The binder covers a largely hydrophobic stretch of V-type proton ATPase subunit F, where exposed strands lie between helices and loops supply a rim of aromatic and charged side chains.

Target sequence: MTTAFKDRNLLAVIGDEDTITGLLLAGIGHVERGKKNFLVVDSKTQVSAIEATFQEYTERKDIAILLINQHVAEKIRPTVDKYTQAFPALLEIPSKDHPYDPSKDSILKRVQKLFGD

The binder is a 70-residue minibinder that lays two helices across this surface.

Starting sequence: NEGLSEEEKEEKELREFVKFLKRFIKKKLRNFIKILEELYKKAKGPEEEEKRERIKEVIEFLFYNIDLVN

Computed backbone of the complex, before any changes:
């Protein structure tokens, strides 16, 4: 439990090209030893690939924070809304080209599920 | 954007978006911590010690990881 906390030092990102490119240039979401910490989602990306990557990243013990564009999270909304683990911290983030709706922000829902509020 | 090529305009817009995004992420993490601190204050008595410890663990985790966004 707490050891996963100490070993978690990576950021992972699931998002569109602008989000991924920008964050990679800023040093967020890079590849480490053959493991990609990002998935670029475009119009050709299958929902099943997004789902599989989300599951992989939330199960990895070395990821501290998982970032996902909100518009991508909407494609797998039931899965995102069911996510109840404290680690990694799941954050929905805006995209350059897609509106962000704060009422769909999963952090508050996650606190409610983690601690029963 | 004056005097910039189309590629330079796109790069500038992307850099500004990333700056915004970093601030957004940090603000979300700090807000998460604030909500957890309020829950910690409400969790009183020996019967809620396990809940308090779990909240404290998540708070410490979030504090450690705010700087990953820099």
């Amino acid at each position: 439990m707490t050891t996963a906390f100490k070993d978690r030092n990576l950021l992972a990102v699931i998002g569109d090209e602008d989000t991924i490119t920008g964050l990679l240039l800023a040093g967020i979401g890079h590849v480490e030893r053959g493991k990609k910490n990002f998935l670029v989602v475009d119009s050709k990306t299958q929902v099943s690939a997004i789902e599989a990557t989300f599951q992989e990243y939330t199960e990895r013990k070395d990821i501290a924070i998982l970032l996902i564009n909100q518009h991508v999270a909407e494609k797998i909304r039931p899965t995102v809304d069911k996510y109840t683990q404290a680690f990694p911290a799941l954050l929905e983030i805006p995209s350059k080209d897609h509106p962000y709706d704060p009422s769909k922000d999963s952090i508050l829902k996650r606190v409610q599920k983690l601690f029963g509020d | 954007n004056e005097g910039l090529s189309e590629e330079e305009k796109e790069e500038k817009e992307l850099r500004e978006f990333v700056k915004f995004l970093k601030r957004f992420i940090k603000k979300k993490l700090r807000n998460f911590i604030k909500i957890l601190e309020e829950l910690y204050k409400k969790a009183k008595g020996p019967e809620e010690e396990e809940k308090r410890e779990r909240i404290k663990e998540v708070i410490e985790f979030l504090f450690y990881n705010i700087d990953l966004v820099n």

All structures and binding effects described here are computed predictions rather than measurements. Each variant mutates the template, meaning the best binder so far.

## Variant 1: F20Y/F61V

Binder Phe20 rests on target Pro94, while binder Phe61 sits among target Phe5, Arg8, Ala64 and Phe87. The binder with F20Y/F61V is predicted to be a stronger hit than the start and becomes the template.

Tyr20 stays on the proline, and Val61 keeps only the target's phenylalanines. Elsewhere, binder Lys28 gains target Leu91, and binder Ile35 gains target Leu108. Neither mutation can be credited alone.

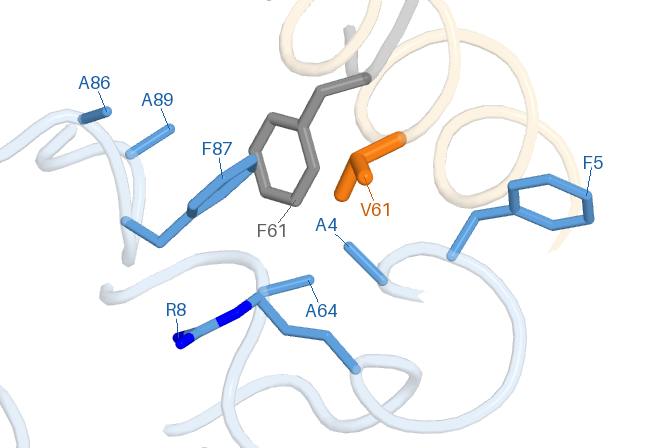
F61V near target Phe5, Arg8 and Phe87, with the old side chain gray, the new one orange and target residues blue. In every panel, a dashed line is a polar contact in that particular model; a bond that most other predictions lack is treated as absent in the text.

## Variant 2: F32M

Binder Phe32 touches target Ala89, Leu91, Ile107 and Val111. F32M is expected to weaken binding, so the template stays.

Met32 reaches only target Ala89 and Ile107, and binder Leu39 loses target Val111 and Phe115. In this template, the ring may bridge strand and helix better than a flexible chain.

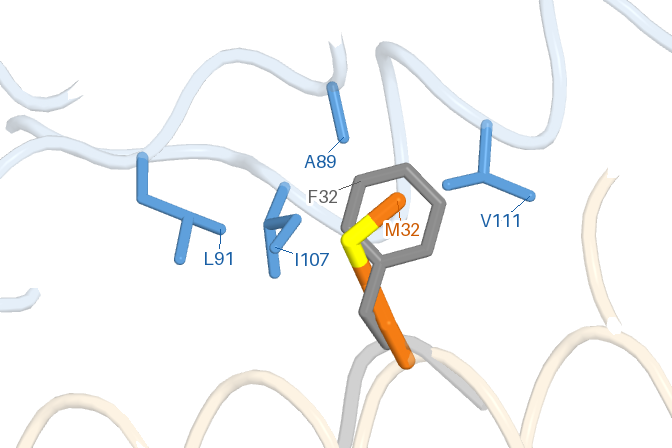
F32M beside target Ala89, Leu91, Ile107 and Val111.

## Variant 3: F17L/F24Y/E57T

Binder Phe17 lies against target Ser95 and Lys96, binder Phe24 against target Ile93, Pro94 and Tyr100, and binder Glu57 against target Phe87. Carrying F17L/F24Y/E57T, the binder is severely impaired in predicted binding, and the mutations are dropped.

No reliable bound arrangement emerges, so contacts cannot explain the loss.

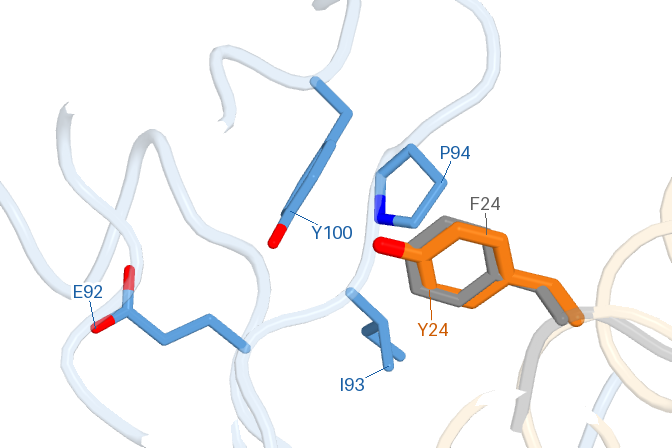
F24Y near target Ile93, Pro94 and Tyr100.

## Variant 4: L21M/K28Q/V61F

Binder Leu21 nestles among target Leu23, Ile93 and Pro94, and binder Val61 meets target Phe5 and Phe87. Binder Lys28 hydrogen-bonds to the target's Tyr100 and Glu92 backbone and forms a salt bridge with its Asp105. The variant's computed affinity seems about the same as the template's, and it is not adopted.

Met21 keeps the same partners, and Phe61 adds target Arg8 and Ala64. Neutral Gln28 loses the salt bridge and backbone bond, so gains and losses may cancel.

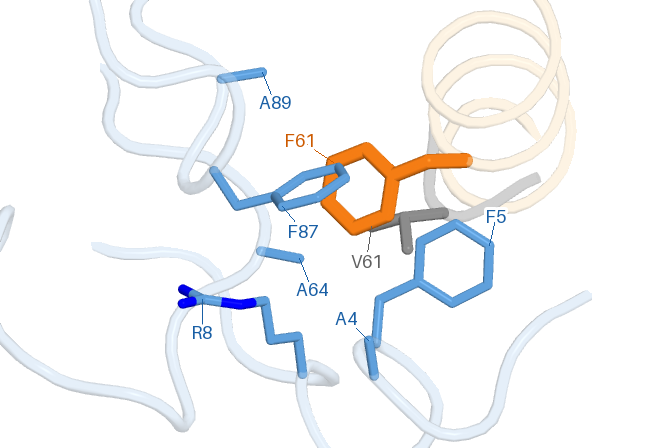
V61F among target Phe5, Arg8, Ala64 and Phe87.

## Variant 5: L39M/K56L/L62Q

Binder Leu39 contacts target Val111, Gln112 and Phe115. Binder Lys56 has no steady partner, and binder Leu62 grazes target Ala89. With L39M/K56L/L62Q, the binder is modelled as a stronger hit, making it the new template.

Met39 retains target Val111 and Phe115, while Leu56 and Gln62 make little or no contact. Binder Tyr64 gains target Phe5 and a hydrogen bond to the target's Arg8 backbone. The benefit may be indirect, and its source is unresolved.

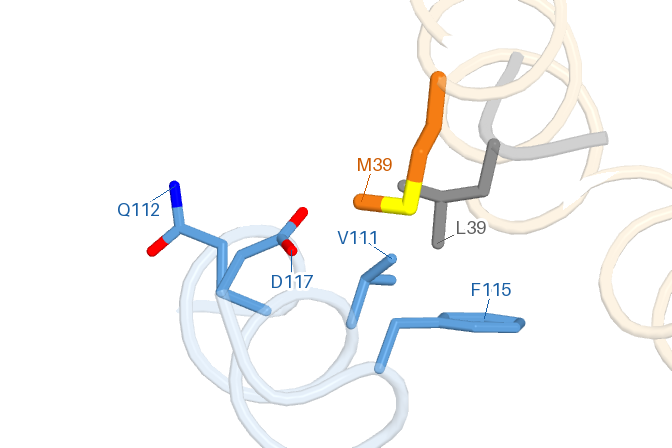
L39M beside target Val111, Gln112 and Phe115.

## Variant 6: I35G

Binder Ile35 leans on target Leu108 and Val111. I35G is expected to leave binding roughly as is, and isoleucine stays.

Gly35 only brushes the valine, but binder Phe32 and Leu36 pick up target Leu114 and Val111, respectively. These neighbours may compensate for the missing side chain.

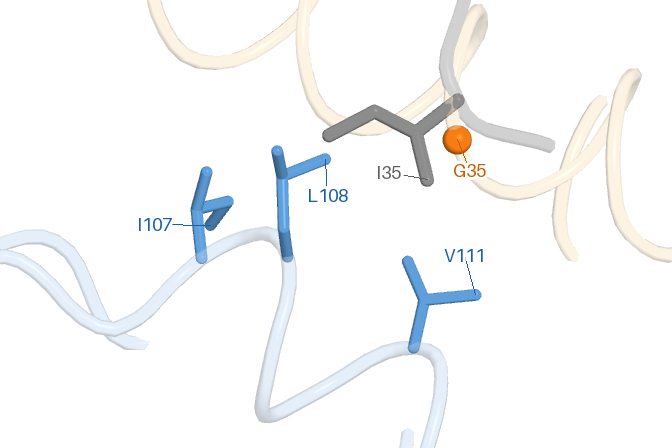
I35G facing target Ile107, Leu108 and Val111.

## Variant 7: L21S/K22L/M39V

Binder Leu21 covers target Leu23, Ile93 and Pro94, binder Lys22 touches target Ile28, and binder Met39 meets target Val111 and Phe115. Carrying these mutations, the binder is greatly impaired in modelled binding and is set aside.

Ser21 makes no lasting contact, Leu22 shifts to target Ala26, and Val39 keeps only target Phe115. A small polar serine probably leaves a hydrophobic patch poorly covered, though the other mutations may contribute.

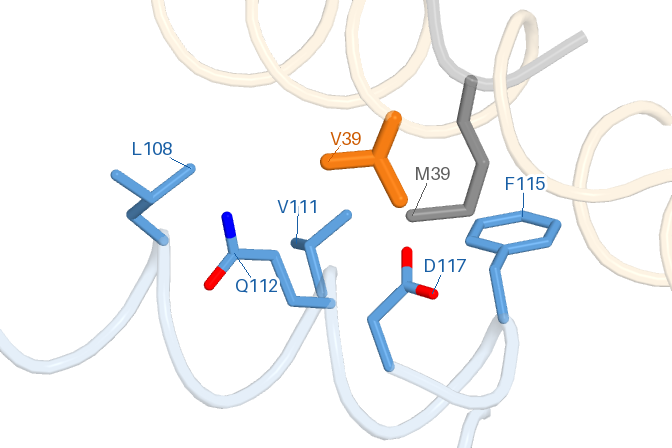
M39V near target Val111 and Phe115.

## Variant 8: V61F

Binder Val61 touches target Phe5 and Phe87. The V61F variant's predicted affinity is higher, and it takes over as template.

Phe61 also reaches target Arg8, Ala64 and Ala89, while binder Glu57 gains target Phe87 and binder Leu68 gains target Leu11. The ring likely fills this aromatic-lined site more fully, which suggests that variant 1 improved despite its valine.

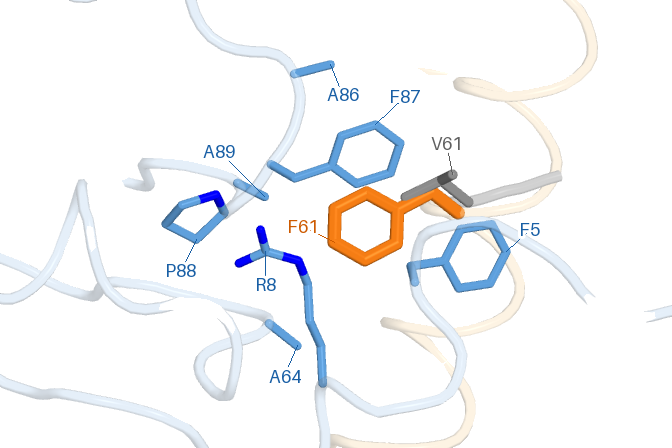
V61F among target Phe5, Arg8, Ala64, Phe87 and Ala89.

## Variant 9: I25W/F61W/N65G

Binder Ile25 sits on target strand residues Leu67, Leu91 and Ile93. Binder Phe61 occupies the site just described, and binder Asn65 touches target Ile65. The binder with I25W/F61W/N65G is predicted to be a far weaker hit and is discarded.

It cannot be placed on the target with confidence. The tryptophans may crowd the interface and glycine may loosen the helix, but no contacts are available to check either idea.

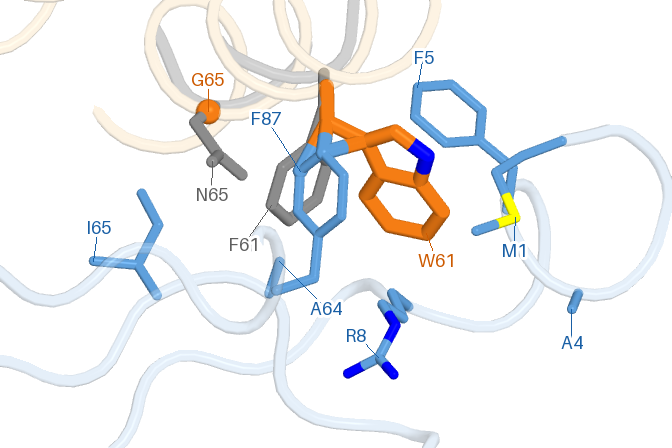
F61W/N65G near target Phe5, Ala64, Ile65 and Phe87.

## Variant 10: F61I

Binder Phe61 spans target Phe5, Arg8, Ala64, Phe87 and Ala89. F61I is expected to weaken binding, so phenylalanine remains.

Like valine, Ile61 reaches only the target's phenylalanines. Hydrophobicity alone seems insufficient here, as a branched chain lacks the ring's reach and flat face.

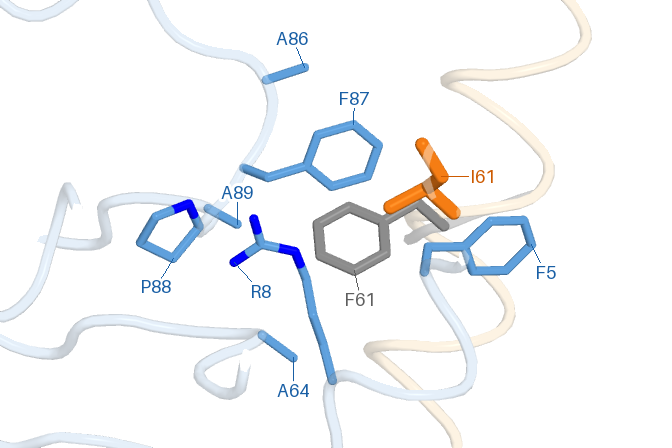
F61I beside target Phe5, Arg8, Ala64 and Phe87.

## Variant 11: F17E/I35V/E57W

Binder Phe17 contacts target Ser95 and Lys96, binder Ile35 contacts target Leu108 and Val111, and binder Glu57 meets target Phe87. Carrying F17E/I35V/E57W, the binder is impaired in computed binding, and the template stands.

Val35 adds target Ile107, and Trp57 adds target Thr3 and Phe5. However, Glu17 hardly reaches target Lys96, which loses its salt bridge to binder Glu13, and binder Leu14 loses target Asp18 and Thr21. Loosening this end of the first helix may outweigh the gains.

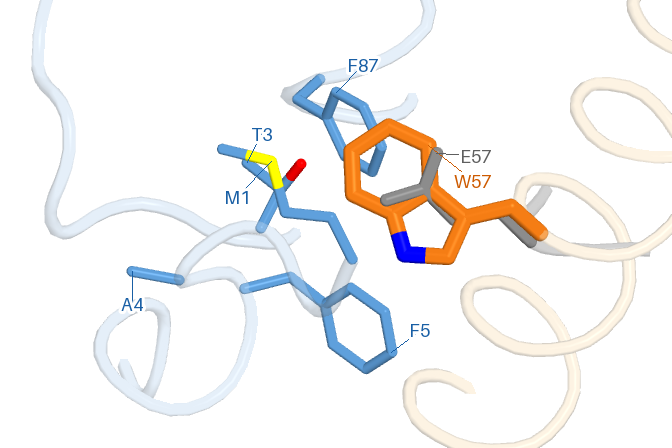
E57W near target Thr3, Phe5 and Phe87.

## Variant 12: F24I/F32Y/I35Y

Binder Phe24 lies on target Ile93, Pro94 and Tyr100, while binder Phe32 and Ile35 together cover target Ile107, Leu108 and Val111. Modelled affinity appears about the same, and the variant is not kept.

Ile24 merely skims the proline, whereas Tyr32 adds target Leu114 and Tyr35 adds target Ile107. Broader packing on the target helix may offset the lost loop contacts.

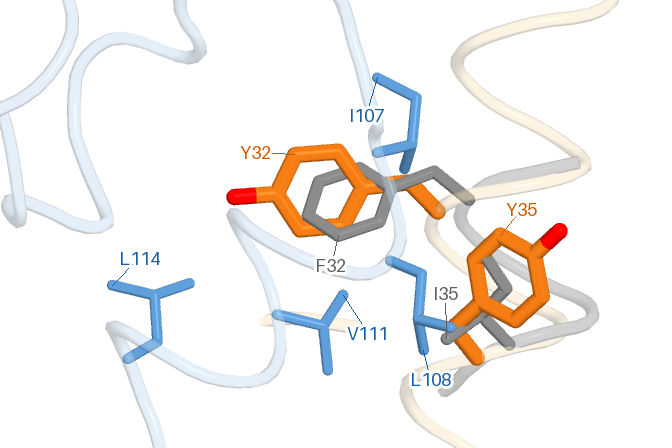
F32Y/I35Y against target Ile107, Leu108, Val111 and Leu114.

## Variant 13: R15N/Q62M

Binder Arg15 and Gln62 make only glancing contact with target Leu25 and Ala89, respectively. The binder with R15N/Q62M is predicted to be a comparable hit, leaving the template in place.

Asn15 has no stable partner, and Met62 settles against the alanine. Both positions seem peripheral.

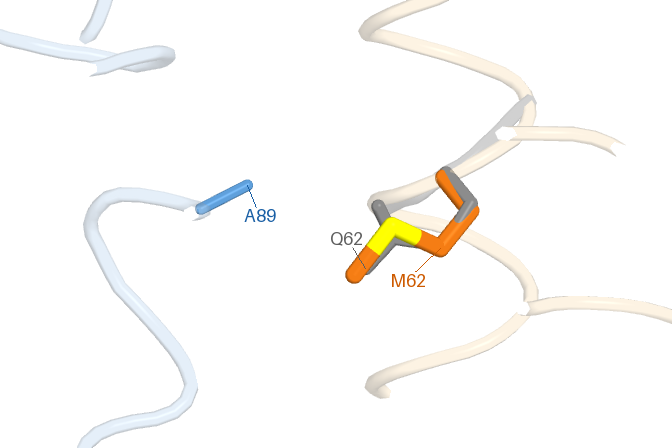
Q62M beside target Ala89.

## Variant 14: Y20F/F32M

Binder Tyr20 rests on target Pro94, and binder Phe32 on target Ile107 and Val111. Y20F/F32M is expected to leave binding much as it is and is not carried forward.

Both replacements keep those partners. Unlike in variant 2, Phe32 starts without strand contacts, which may explain why methionine is tolerated, although Y20F could also contribute.

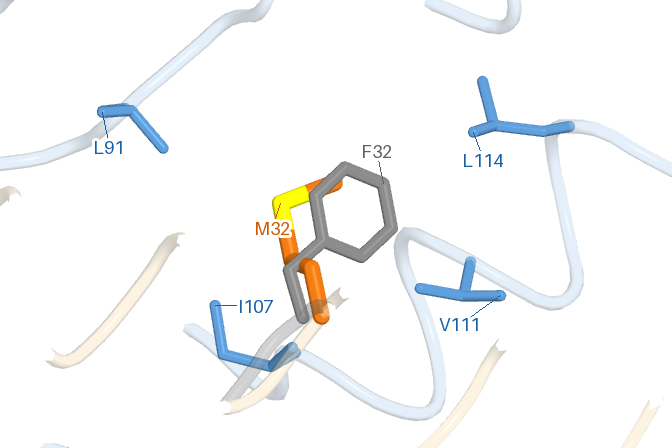
F32M near target Ile107 and Val111.

## Variant 15: M39L/K51W/L68N

Binder Met39 and Lys51 both touch target Phe115, with the methionine also on target Val111. Binder Leu68 meets target Asn9 and Leu11. Carrying M39L/K51W/L68N, the binder is heavily impaired in predicted binding and is dropped.

Leu39 keeps its partners, but Trp51 moves to target Ala86 and Leu114, and Asn68 disengages. The binder shifts, taking its Arg54 and Ile55 off target Phe115. Added bulk at one end of the second helix and a lost hydrophobic anchor at the other could both be responsible.

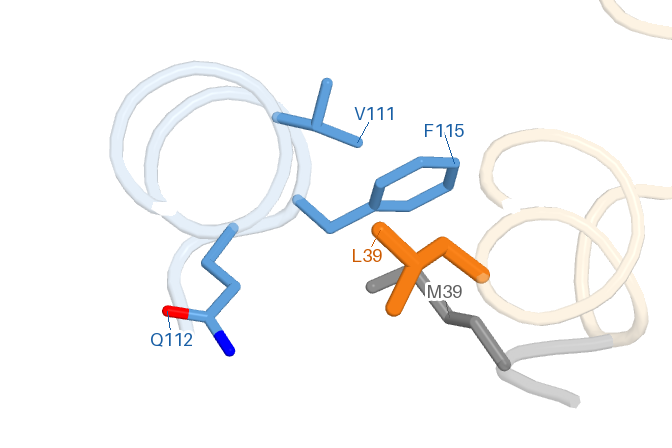
M39L beside target Val111, Gln112 and Phe115.

## Variant 16: Y20F/F32M/I35L

Binder Tyr20 touches target Pro94, while binder Phe32 and Ile35 cover target Ile107, Leu108 and Val111. Computed affinity seems essentially the same with Y20F/F32M/I35L, so the template is retained.

These contacts persist, and Leu35 adds target Ile107. This target helix apparently accepts several hydrophobic shapes.

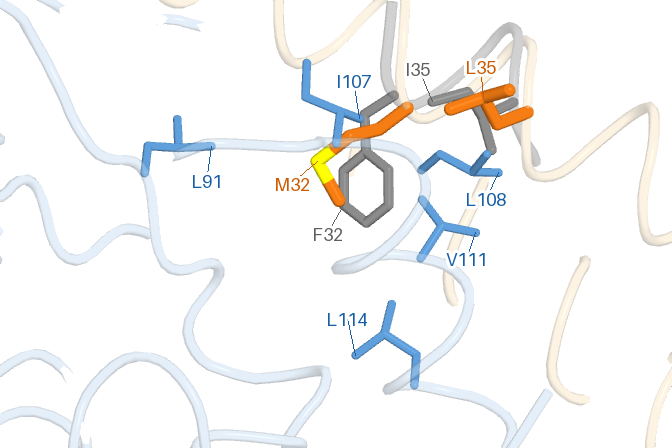
I35L/F32M against target Ile107, Leu108 and Val111.

## What this target wants

The best design is variant 8, which carries F20Y/L39M/K56L/L62Q relative to the start. It has a confidently modelled interface and is predicted to bind far better than the starting binder.

Final sequence: NEGLSEEEKEEKELREFVKYLKRFIKKKLRNFIKILEEMYKKAKGPEEEEKRERILEVIEFQFYNIDLVN

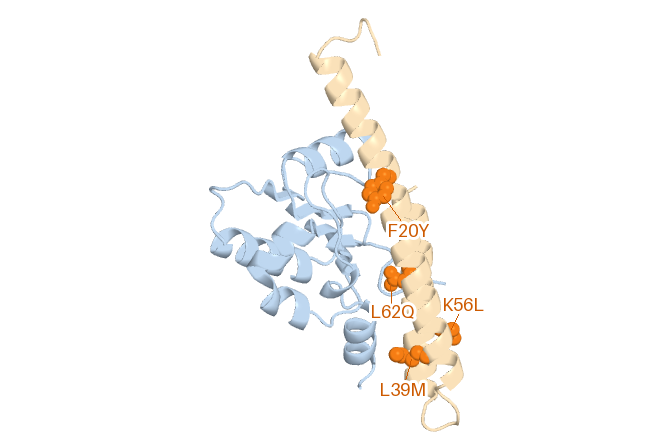
The final complex, with the target pale blue, the binder pale orange and side chains that differ from the start as orange spheres.

The predictions favor broad hydrophobic coverage by both helices. The clearest preference is phenylalanine at binder position 61, beside target Phe5 and Phe87, where it outperforms valine and isoleucine.

Combined mutations suggest, less firmly, medium-sized hydrophobic residues at binder positions 21 and 25 over target Ile93, and leucine at 68 against target Leu11. They also support keeping binder Phe17 and Phe24 along the target's Pro94 loop, and binder Lys28 opposite target Asp105. The best design surrounds target Phe115 with binder residues including Met39, Lys51, Arg54 and Ile55. Binder position 35 is permissive, while methionine at 32 depends on context.

The predictions disfavor combinations that put small polar residues at binder positions 21 or 68, replace the ring at 17, or introduce tryptophan at 25, 51 or 61.